# Swapping side chains on a minibinder for poxvirus glutaredoxin-1

The target is glutaredoxin-1 from Poxviridae.

Target sequence: MAQKFVTDKIKEDRITLFIKEGCPFCKRAIDFLTQRQFRKYKLSIYDIAEFKQEHELRDYFYTSTGANTVPRIFIGLTSIGGYSDMIELYQTGELYDMISVAKC

Starting binder: VSHSSASRQEIIRLVKALMRAFRRRERRLRRAKSSSKKRKRALRRAKLIRLALRVELRRLRRGRDRRRIAIQVEAHKALLRSRFA

Backbone model:
């Protein structure tokens, strides 16, 4: 159930963001990824409230990506973690490297 | 992970082994004479996973995120066995 929810939504050609309404780090991630320099990349955003049993979805994130928090960020089918992980990758230039390899 | 407090060095060794395995998979996929979309996607996926592992290796060497990375290592091992499940 939770695995299918996630695997149906992540795609090889885009950045996928799992968020929850009202979460400050989720807002920061959205604001960051909607800036001008990222506008040309495909971005899909899903609120985890869409899944009826949120607890099961968070457990799946924990066992598949190492953390159960939001935002959960995927480049293509590969997890890069949460907001602070993404910012670190941006600061080292690796975020763009991964986006390029995935052909987002 | 299976070892309740697997050492940082043990996890580093596993990450390095996974990076080598994905690099080998990239080489095989690159040598294949097929131009199929499935092969090209598999190659991009393997390379992306290897780049992610390189980042996690750097974090481990700096003493960060040991427990989270141990969980991710097990997920990547399973993915390698499932041929991109």
């Amino acid at each position: 159930m939770a695995q299918k929810f996630v695997t149906d939504k992540i795609k090889e050609d885009r950045i996928t963001l799992f968020i929850k309404e009202g979460c400050p780090f989720c807002k920061r991630a959205i604001d960051f990824l909607t800036q001008r320099q990222f506008r040309k990349y495909k971005l899909s955003i899903y609120d985890i409230a869409e899944f009826k049993q949120e607890h099961e979805l968070r457990d799946y994130f924990y066992t598949s990506t190492g953390a159960n928090t939001v935002p959960r960020i995927f480049i293509g089918l590969t997890s890069i973690g949460g907001y602070s992980d993404m910012i670190e990758l941006y600061q080292t230039g690796e975020l763009y490297d991964m986006i390029s390899v995935a052909k987002c | 992970v299976s070892h309740s407090s697997a050492s940082r060095q043990e996890i580093i060794r596993l990450v390095k082994a996974l990076m080598r395995a994905f690099r080998r998979r990239e080489r095989r996929l690159r040598r294949a004479k097929s131009s199929s979309k499935k092969r090209k996607r598999a190659l991009r996926r393997a390379k992306l996973i290897r780049l992610a592992l390189r980042v996690e290796l750097r974090r481990l060497r700096r003493g960060r995120d040991r427990r989270r990375i141990a969980i991710q290592v097990e997920a990547h091992k399973a993915l390698l066995r499932s041929r991109f499940a």

All structures and binding outcomes here are computer predictions, not measurements.

## Arg44Tyr

The first mutant, Arg44Tyr, changed a residue in the binder's second helix that lay against the target's Lys103. Adding this swap was predicted to make binding much weaker, so the starting design remained the running best.

The tyrosine still leaned on Lys103, leaving no obvious explanation in the contacts. A broad, rigid ring may be harder to accommodate here than a flexible chain.

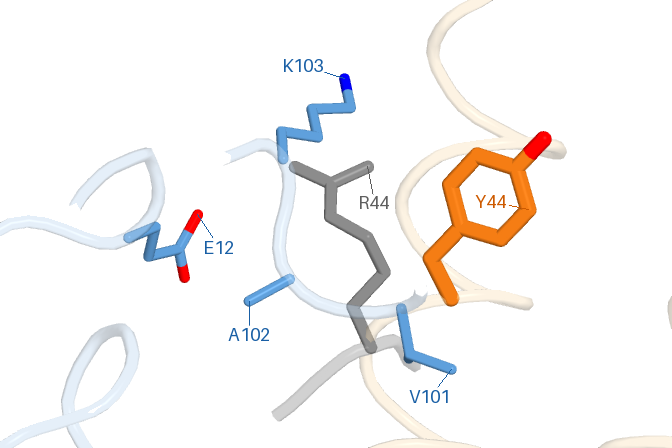
Arg44Tyr beside target residues Glu12, Val101, Ala102 and Lys103, with the old side chain in gray, the new one in orange and the target's residues in blue. Dashes in these pictures mark polar contacts in a single prediction; the discussion ignores those that don't recur across predictions.

## Arg68Asn

Arg68, in the binder's third helix, rested on the target's Gly66 and formed a salt bridge with its Asp85. The binder with Arg68Asn was expected to bind less avidly than the running best, and the swap was dropped.

Asparagine stayed against Gly66 and hydrogen-bonded to its backbone, but the salt bridge was gone. The new bond probably could not make up for the lost charge pair.

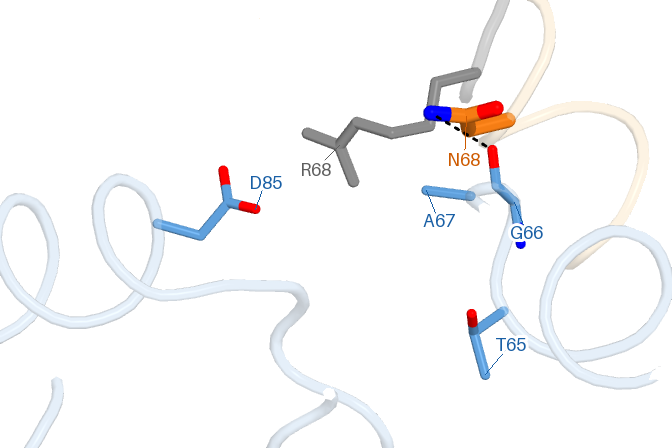
Arg68Asn with the target's Thr65, Gly66, Ala67 and Asp85.

## Leu51Phe

Leu51, in the binder's second helix, sat on the target's nonpolar Met98 and Val101. As for the Leu51Phe mutant, it bound worse in the model and was set aside.

The ring kept Met98 but traded Val101 for the target's acidic Glu94 and Asp97. The binder's Lys47 also left Val101, and its Arg58 lost a salt bridge to the target's Glu88. Phenylalanine may have been too large to settle where leucine did.

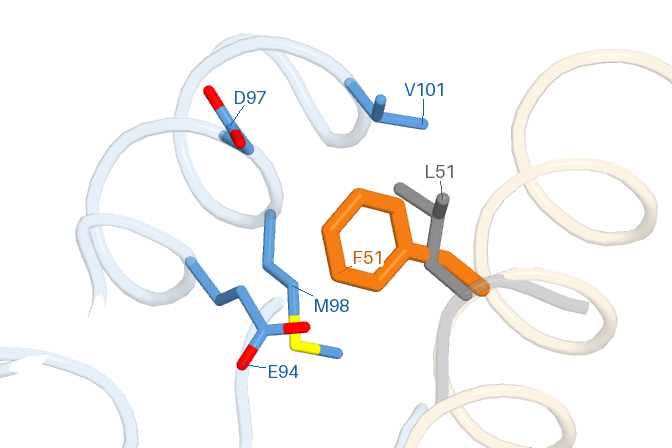
Leu51Phe with the target's Glu94, Asp97, Met98 and Val101.

## Ala75Asn

Ala75, in the binder's third helix, only grazed the target's Ser64. With Ala75Asn, the result was a tighter predicted binder, which became the running best.

Asparagine made a hydrogen bond to the backbone of Ser64. Its short amide side chain can pair with exposed backbone groups in a way that alanine's methyl cannot, which likely accounts for the gain.

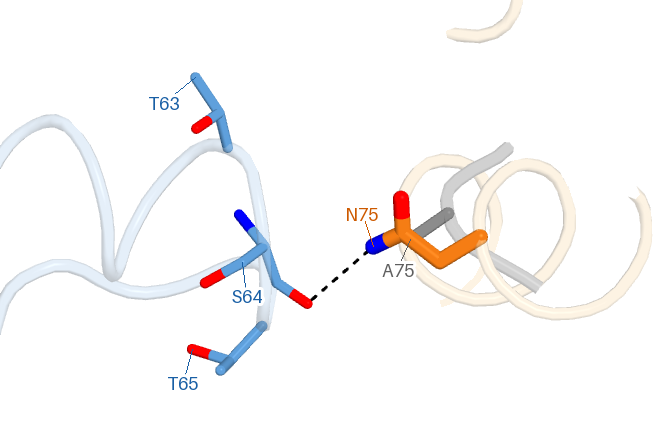
Ala75Asn with the target's Thr63, Ser64 and Thr65.

## Arg68Lys

With Asn75 now in the binder, Arg68Lys replaced the arginine that touched the target's Gly66 and paired with its Asp85. Predicted affinity declined from the running best, so arginine stayed.

Lysine kept both interactions, and the binder's Arg62 even gained a salt bridge to the target's Glu88. The contacts therefore do not explain the decline. Perhaps arginine's flat guanidinium group, with its greater reach and capacity for hydrogen bonding, fits better than lysine's compact amine.

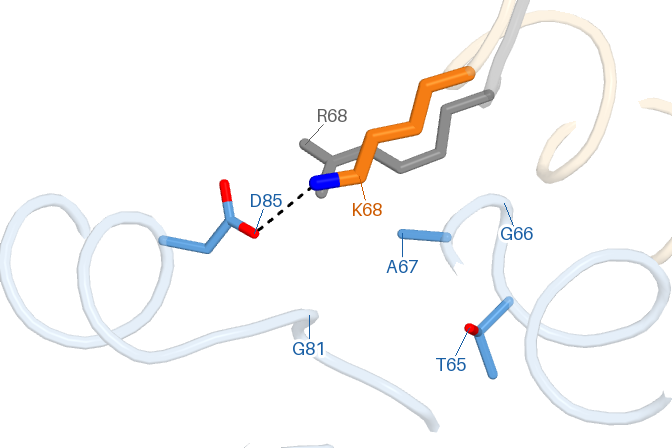
Arg68Lys with the target's Thr65, Gly66, Ala67, Gly81 and Asp85.

## Val55Ile

Val55, in the binder's second helix, nestled against the target's Leu89. Adding one carbon through Val55Ile was predicted to weaken binding, and valine was retained.

Isoleucine still met Leu89 and also reached the target's Glu94, while the binder's Leu48 picked up the target's Val101. More contact did not help, possibly because the extra nonpolar bulk crowded a charged residue.

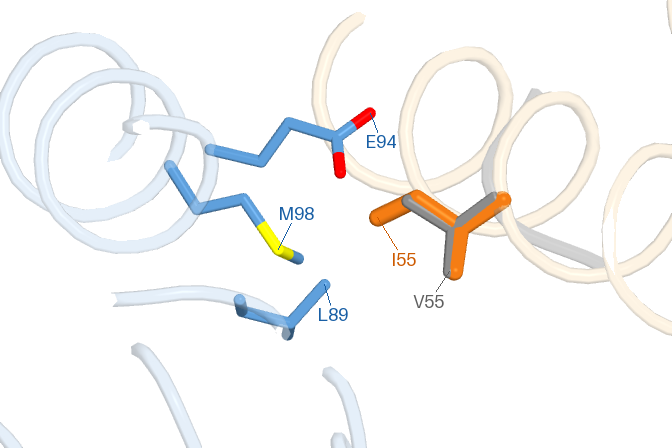
Val55Ile with the target's Leu89, Glu94 and Met98.

## Ile49Trp

Ile49, also in the binder's second helix, made only glancing contact with the target's Thr78. The binder with Ile49Trp was expected to bind far less avidly than the running best, and it was discarded.

Tryptophan did no more than brush Thr78 either. Farther away, the binder's Ile71 came off the target's Tyr62, and its Arg64 paired with the target's Asp85. The large ring may have disturbed how the helices sat, though the local contacts say little.

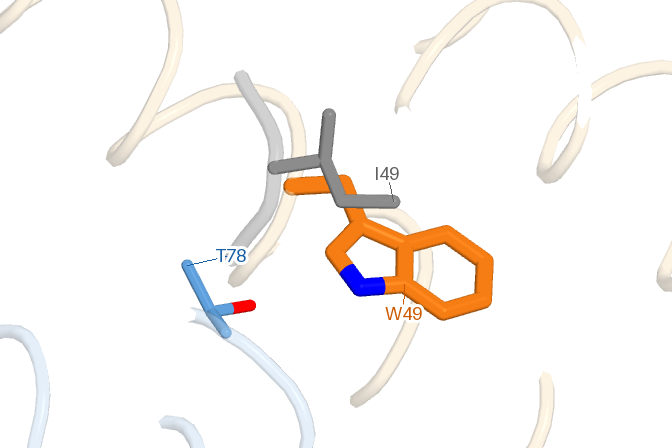
Ile49Trp with the target's Thr78.

## Arg44Ala

Arg44Ala trimmed away the binder side chain that lay against the target's Lys103, a residue of the same charge. This mutant bound about as well as the running best in the model, and it was not carried forward.

Alanine just skimmed the target's Val101. Losing the packing may have been offset by losing the repulsion. Since arginine was dispensable, the earlier trouble with tyrosine probably came from the ring itself.

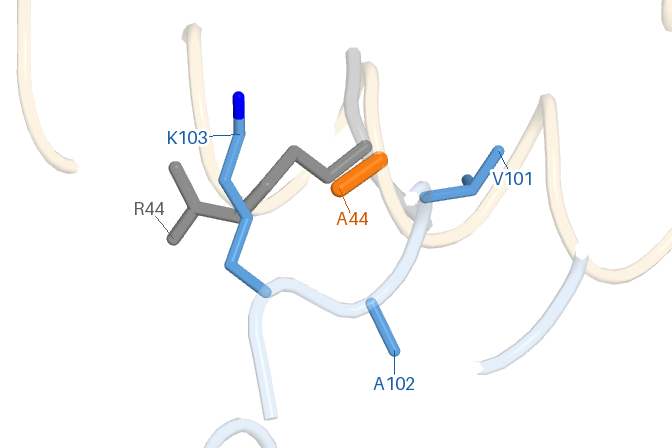
Arg44Ala with the target's Val101, Ala102 and Lys103.

## Arg68Ala

Arg68Ala cut the binder's link to the target's Gly66 and Asp85 down to a methyl group. The resulting binder was predicted to be much looser than the running best, which stayed in place.

Alanine hardly reached Gly66, and the binder's Gln72 lost its hydrogen bond to the backbone of the target's Thr65. The binder's Arg64 took up a salt bridge with Asp85, but apparently could not substitute for an anchor on the third helix.

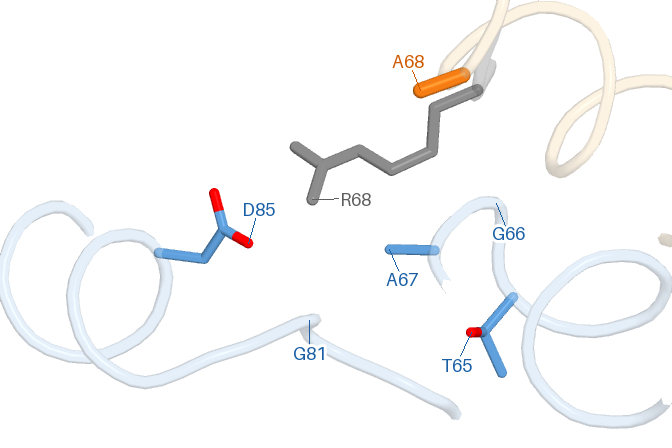
Arg68Ala with the target's Thr65, Gly66, Ala67, Gly81 and Asp85.

## Leu48Gln

Leu48, in the binder's second helix, tucked against the target's Ile75, Thr78 and Met98. With Leu48Gln, computed affinity fell far below the running best, and leucine was kept.

Glutamine left that patch for the target's Val101 and Ala102. The binder's Arg44 gained contact with those same residues, and its Arg45 hydrogen-bonded to Thr78. A polar amide is costly to bury, so the likely problem was the loss of hydrophobic packing.

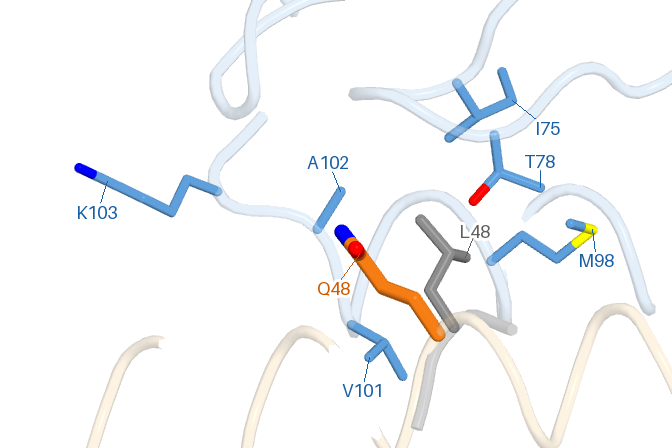
Leu48Gln with the target's Ile75, Thr78, Met98, Val101, Ala102 and Lys103.

## Leu51Arg

In the running best, the binder's Leu51 touched the target's Asp97, Met98 and Val101. Adding Leu51Arg was predicted to weaken binding sharply, so it went no further.

Arginine formed a salt bridge with Asp97 and kept Val101, but let go of Met98. An exposed charge pair was probably a poor trade for that nonpolar contact. Together with the phenylalanine result, this suggests that both leucine's shape and its hydrophobicity mattered.

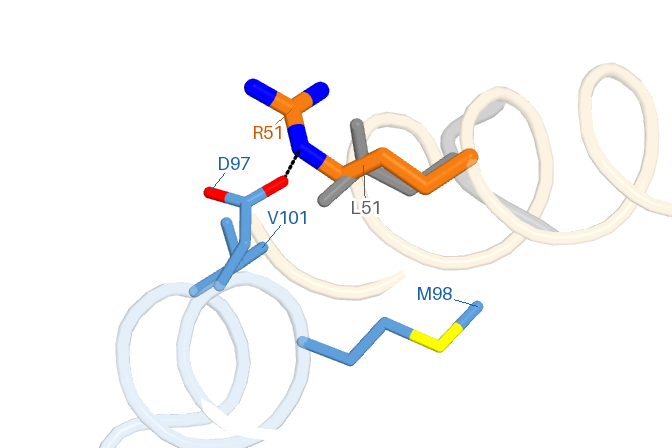
Leu51Arg with the target's Asp97, Met98 and Val101.

## Ala52Gly

Ala52, in the binder's second helix, lightly touched the target's Thr78 and Met98. The binder with Ala52Gly was expected to bind much less avidly than the running best and was left behind.

Glycine retained only a faint contact with Met98, and the binder's Ile71 slipped off the target's Gly66. New salt bridges from the binder's Arg54 and Arg62 to the target's Glu94 and Glu88 did not compensate. Glycine tends to destabilize helices, and here it may also have left a gap.

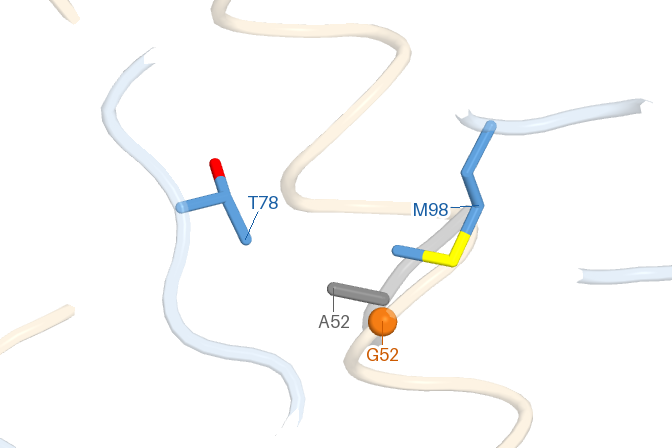
Ala52Gly with the target's Thr78 and Met98.

## Arg68Met

Arg68Met put a long, uncharged chain where the binder's arginine had engaged the target's Gly66 and Asp85. In the model this mutant bound far worse, and arginine again stayed.

Methionine lay on Gly66 but could not form a salt bridge. It had length without charge, whereas lysine had charge with a different shape. With asparagine and alanine also falling short, the site seemed to need arginine's particular combination.

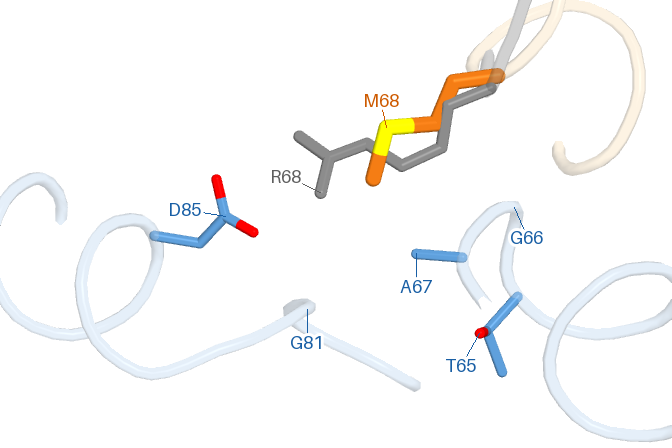
Arg68Met with the target's Thr65, Gly66, Ala67, Gly81 and Asp85.

## Arg59Glu

Arg59, in the binder's second helix, formed salt bridges with the target's Asp85 and Glu88. Reversing its charge through Arg59Glu gave a much looser predicted binder than the running best, and the swap was rejected.

The model could not place this mutant reliably, so its contacts are unknown. The likely cause was repulsion between the new glutamate and the acidic patch that arginine had complemented.

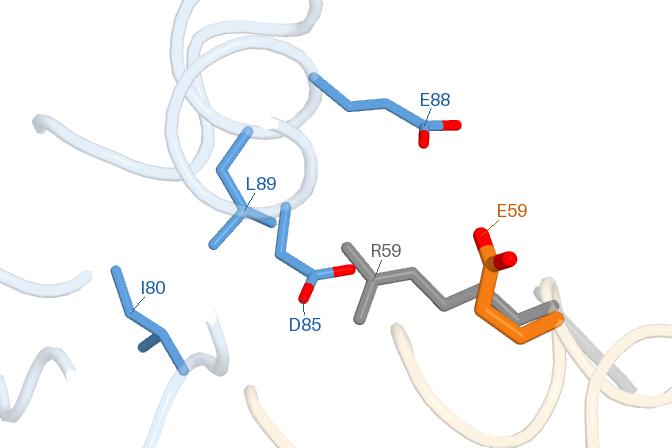
Arg59Glu with the target's Ile80, Asp85, Glu88 and Leu89.

## Ala52Met

Ala52Met lengthened the small binder side chain that grazed the target's Thr78 and Met98. Predicted affinity improved, and this mutant, which also carried Asn75, became the running best.

Methionine reached Thr78 and Ile80 on a target strand. The binder's Leu48 also gained the target's Val101 and Ala102, and its Arg44 paired with the target's Glu12. The flexible, nonpolar chain probably filled space that alanine left open, which fits the poor showing of glycine.

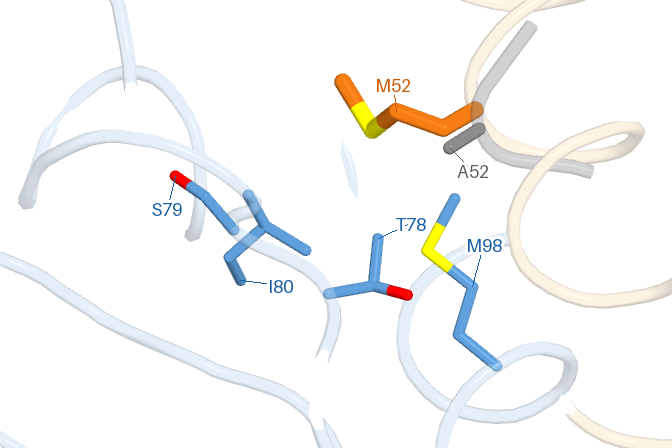
Ala52Met with the target's Thr78, Ser79, Ile80 and Met98.

## Arg45His

In this new running best, Arg45 in the binder's second helix paired with the target's Glu12 and leaned on its Leu77. Adding Arg45His was predicted to make little difference to binding, and it was not adopted.

Histidine kept Leu77, but neither it nor the binder's Arg44 bridged to Glu12. The binder's Met52 gained the target's Met98, and its Arg58 paired with the target's Glu88. Those gains may have balanced the losses, or the charge pairs at Glu12 may have been worth little.

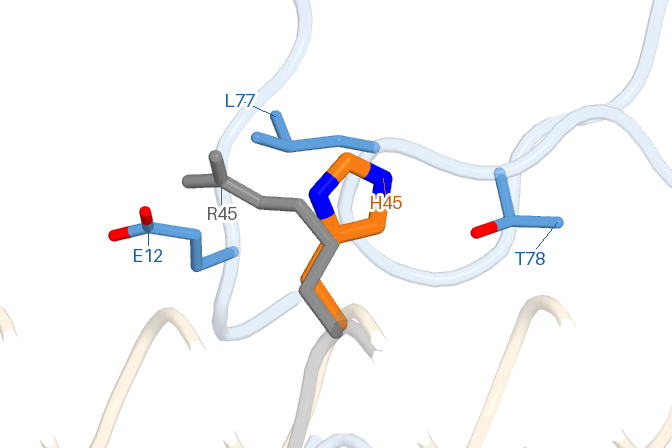
Arg45His with the target's Glu12, Leu77 and Thr78.

## Lys47Ile

Lys47, in the binder's second helix, rested on the target's Val101. The binder with Lys47Ile was expected to bind about as avidly as the running best, so lysine stayed.

Isoleucine made the same contact, while the binder's Arg44 and Met52 picked up the target's Val101 and Met98, respectively. The hydrocarbon stem of lysine may already have supplied all the packing that this spot rewarded.

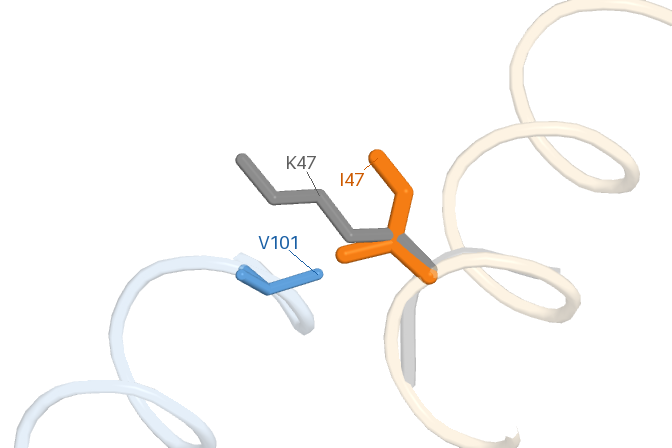
Lys47Ile with the target's Val101.

## Ala78Arg

Ala78, in the binder's third helix, had no lasting contact with the target. The Ala78Arg mutant bound about the same in the model and was not kept.

Arginine found no partner either. The binder's Arg44 lost its bridge to the target's Glu12, and its Asn75 lost a hydrogen bond to the backbone of the target's Thr63, at no evident cost. The added charge was probably too far from the target's acidic residues to help.

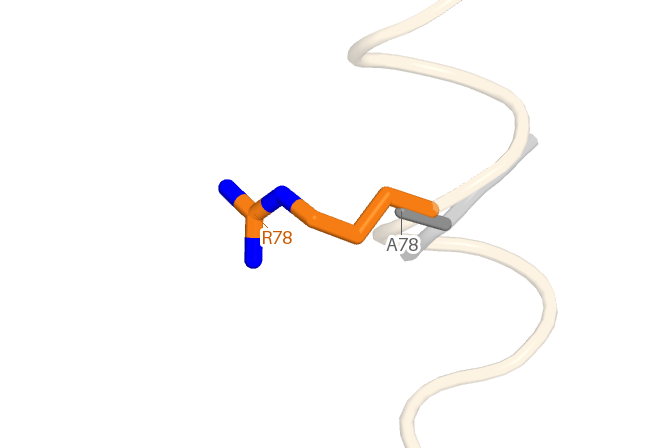
Ala78Arg, with no target residue near enough to draw.

## Lys77Phe

Lys77, in the binder's third helix, likewise made no consistent contact with the target. Lys77Phe gave a binder predicted to be about as tight as the running best, which was left unchanged.

Phenylalanine stayed clear of the target too. Contacts shifted elsewhere: the binder's Arg67 gained a hydrogen bond to the target's Tyr62, for example, while its Arg44 lost Glu12. With nothing on the target to cover, the ring presumably had little to offer.

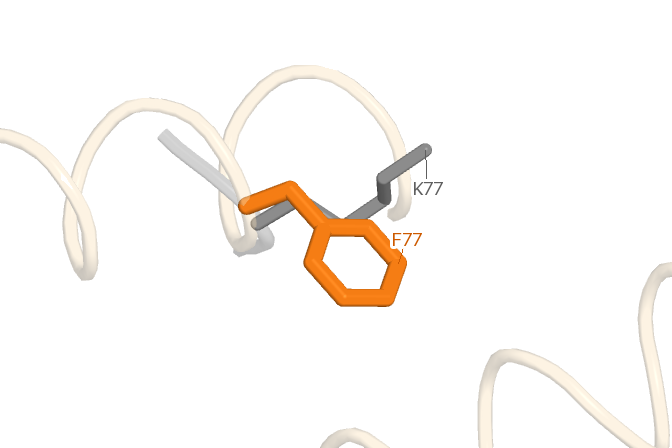
Lys77Phe, with no target residue near enough to draw.

## What this target wants

The overall best design was Ala52Met/Ala75Asn. It was predicted to bind far better than the starting design, with a confidently modelled interface.

Final binder: VSHSSASRQEIIRLVKALMRAFRRRERRLRRAKSSSKKRKRALRRAKLIRLMLRVELRRLRRGRDRRRIAIQVENHKALLRSRFA

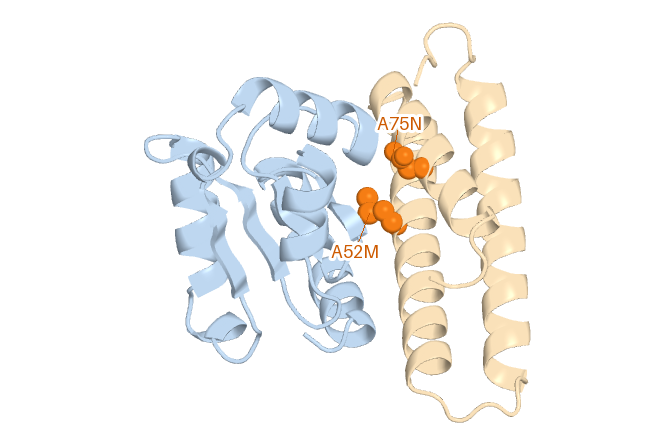
The whole final complex, with the target in pale blue, the binder in pale orange and the side chains changed by Ala52Met/Ala75Asn as orange spheres.

The predictions favor a well-fitted nonpolar stripe on the binder's second helix. Leu48 and Leu51 covered the target's surface around Met98, Met52 reached the target's Thr78 and Ile80, and Val55 met its Leu89. Extra length paid off at binder position 52, but larger side chains did not at 49, 51 or 55. Glutamine at 48, arginine at 51 and glycine at 52 were all heavily penalized.

Beside that stripe, the predictions favor positive charge facing the target's Asp85, Glu88 and Glu94. The binder's Arg54, Arg58, Arg59, Arg64 and Arg68 all formed salt bridges there, though only 59 and 68 were tested. Avoid an acid at 59, and keep arginine at 68, where even lysine fell short.

On the binder's third helix, the predictions favor a polar side chain at 75 that can bond to the target's backbone, as asparagine did at Thr63 and Ser64. Nearby, the binder's Gln72 bonded to the backbone of the target's Thr65, and its Ile71 lay across the target's Tyr62, Thr63 and Gly66, though neither was varied.

Binder positions 45, 47, 77 and 78 tolerated the swaps tried without gaining from them, and position 44 accepted alanine but not tyrosine. Overall, the predictions favor keeping the leucines and key arginines while giving small, underused interface residues a side chain suited to the surface opposite.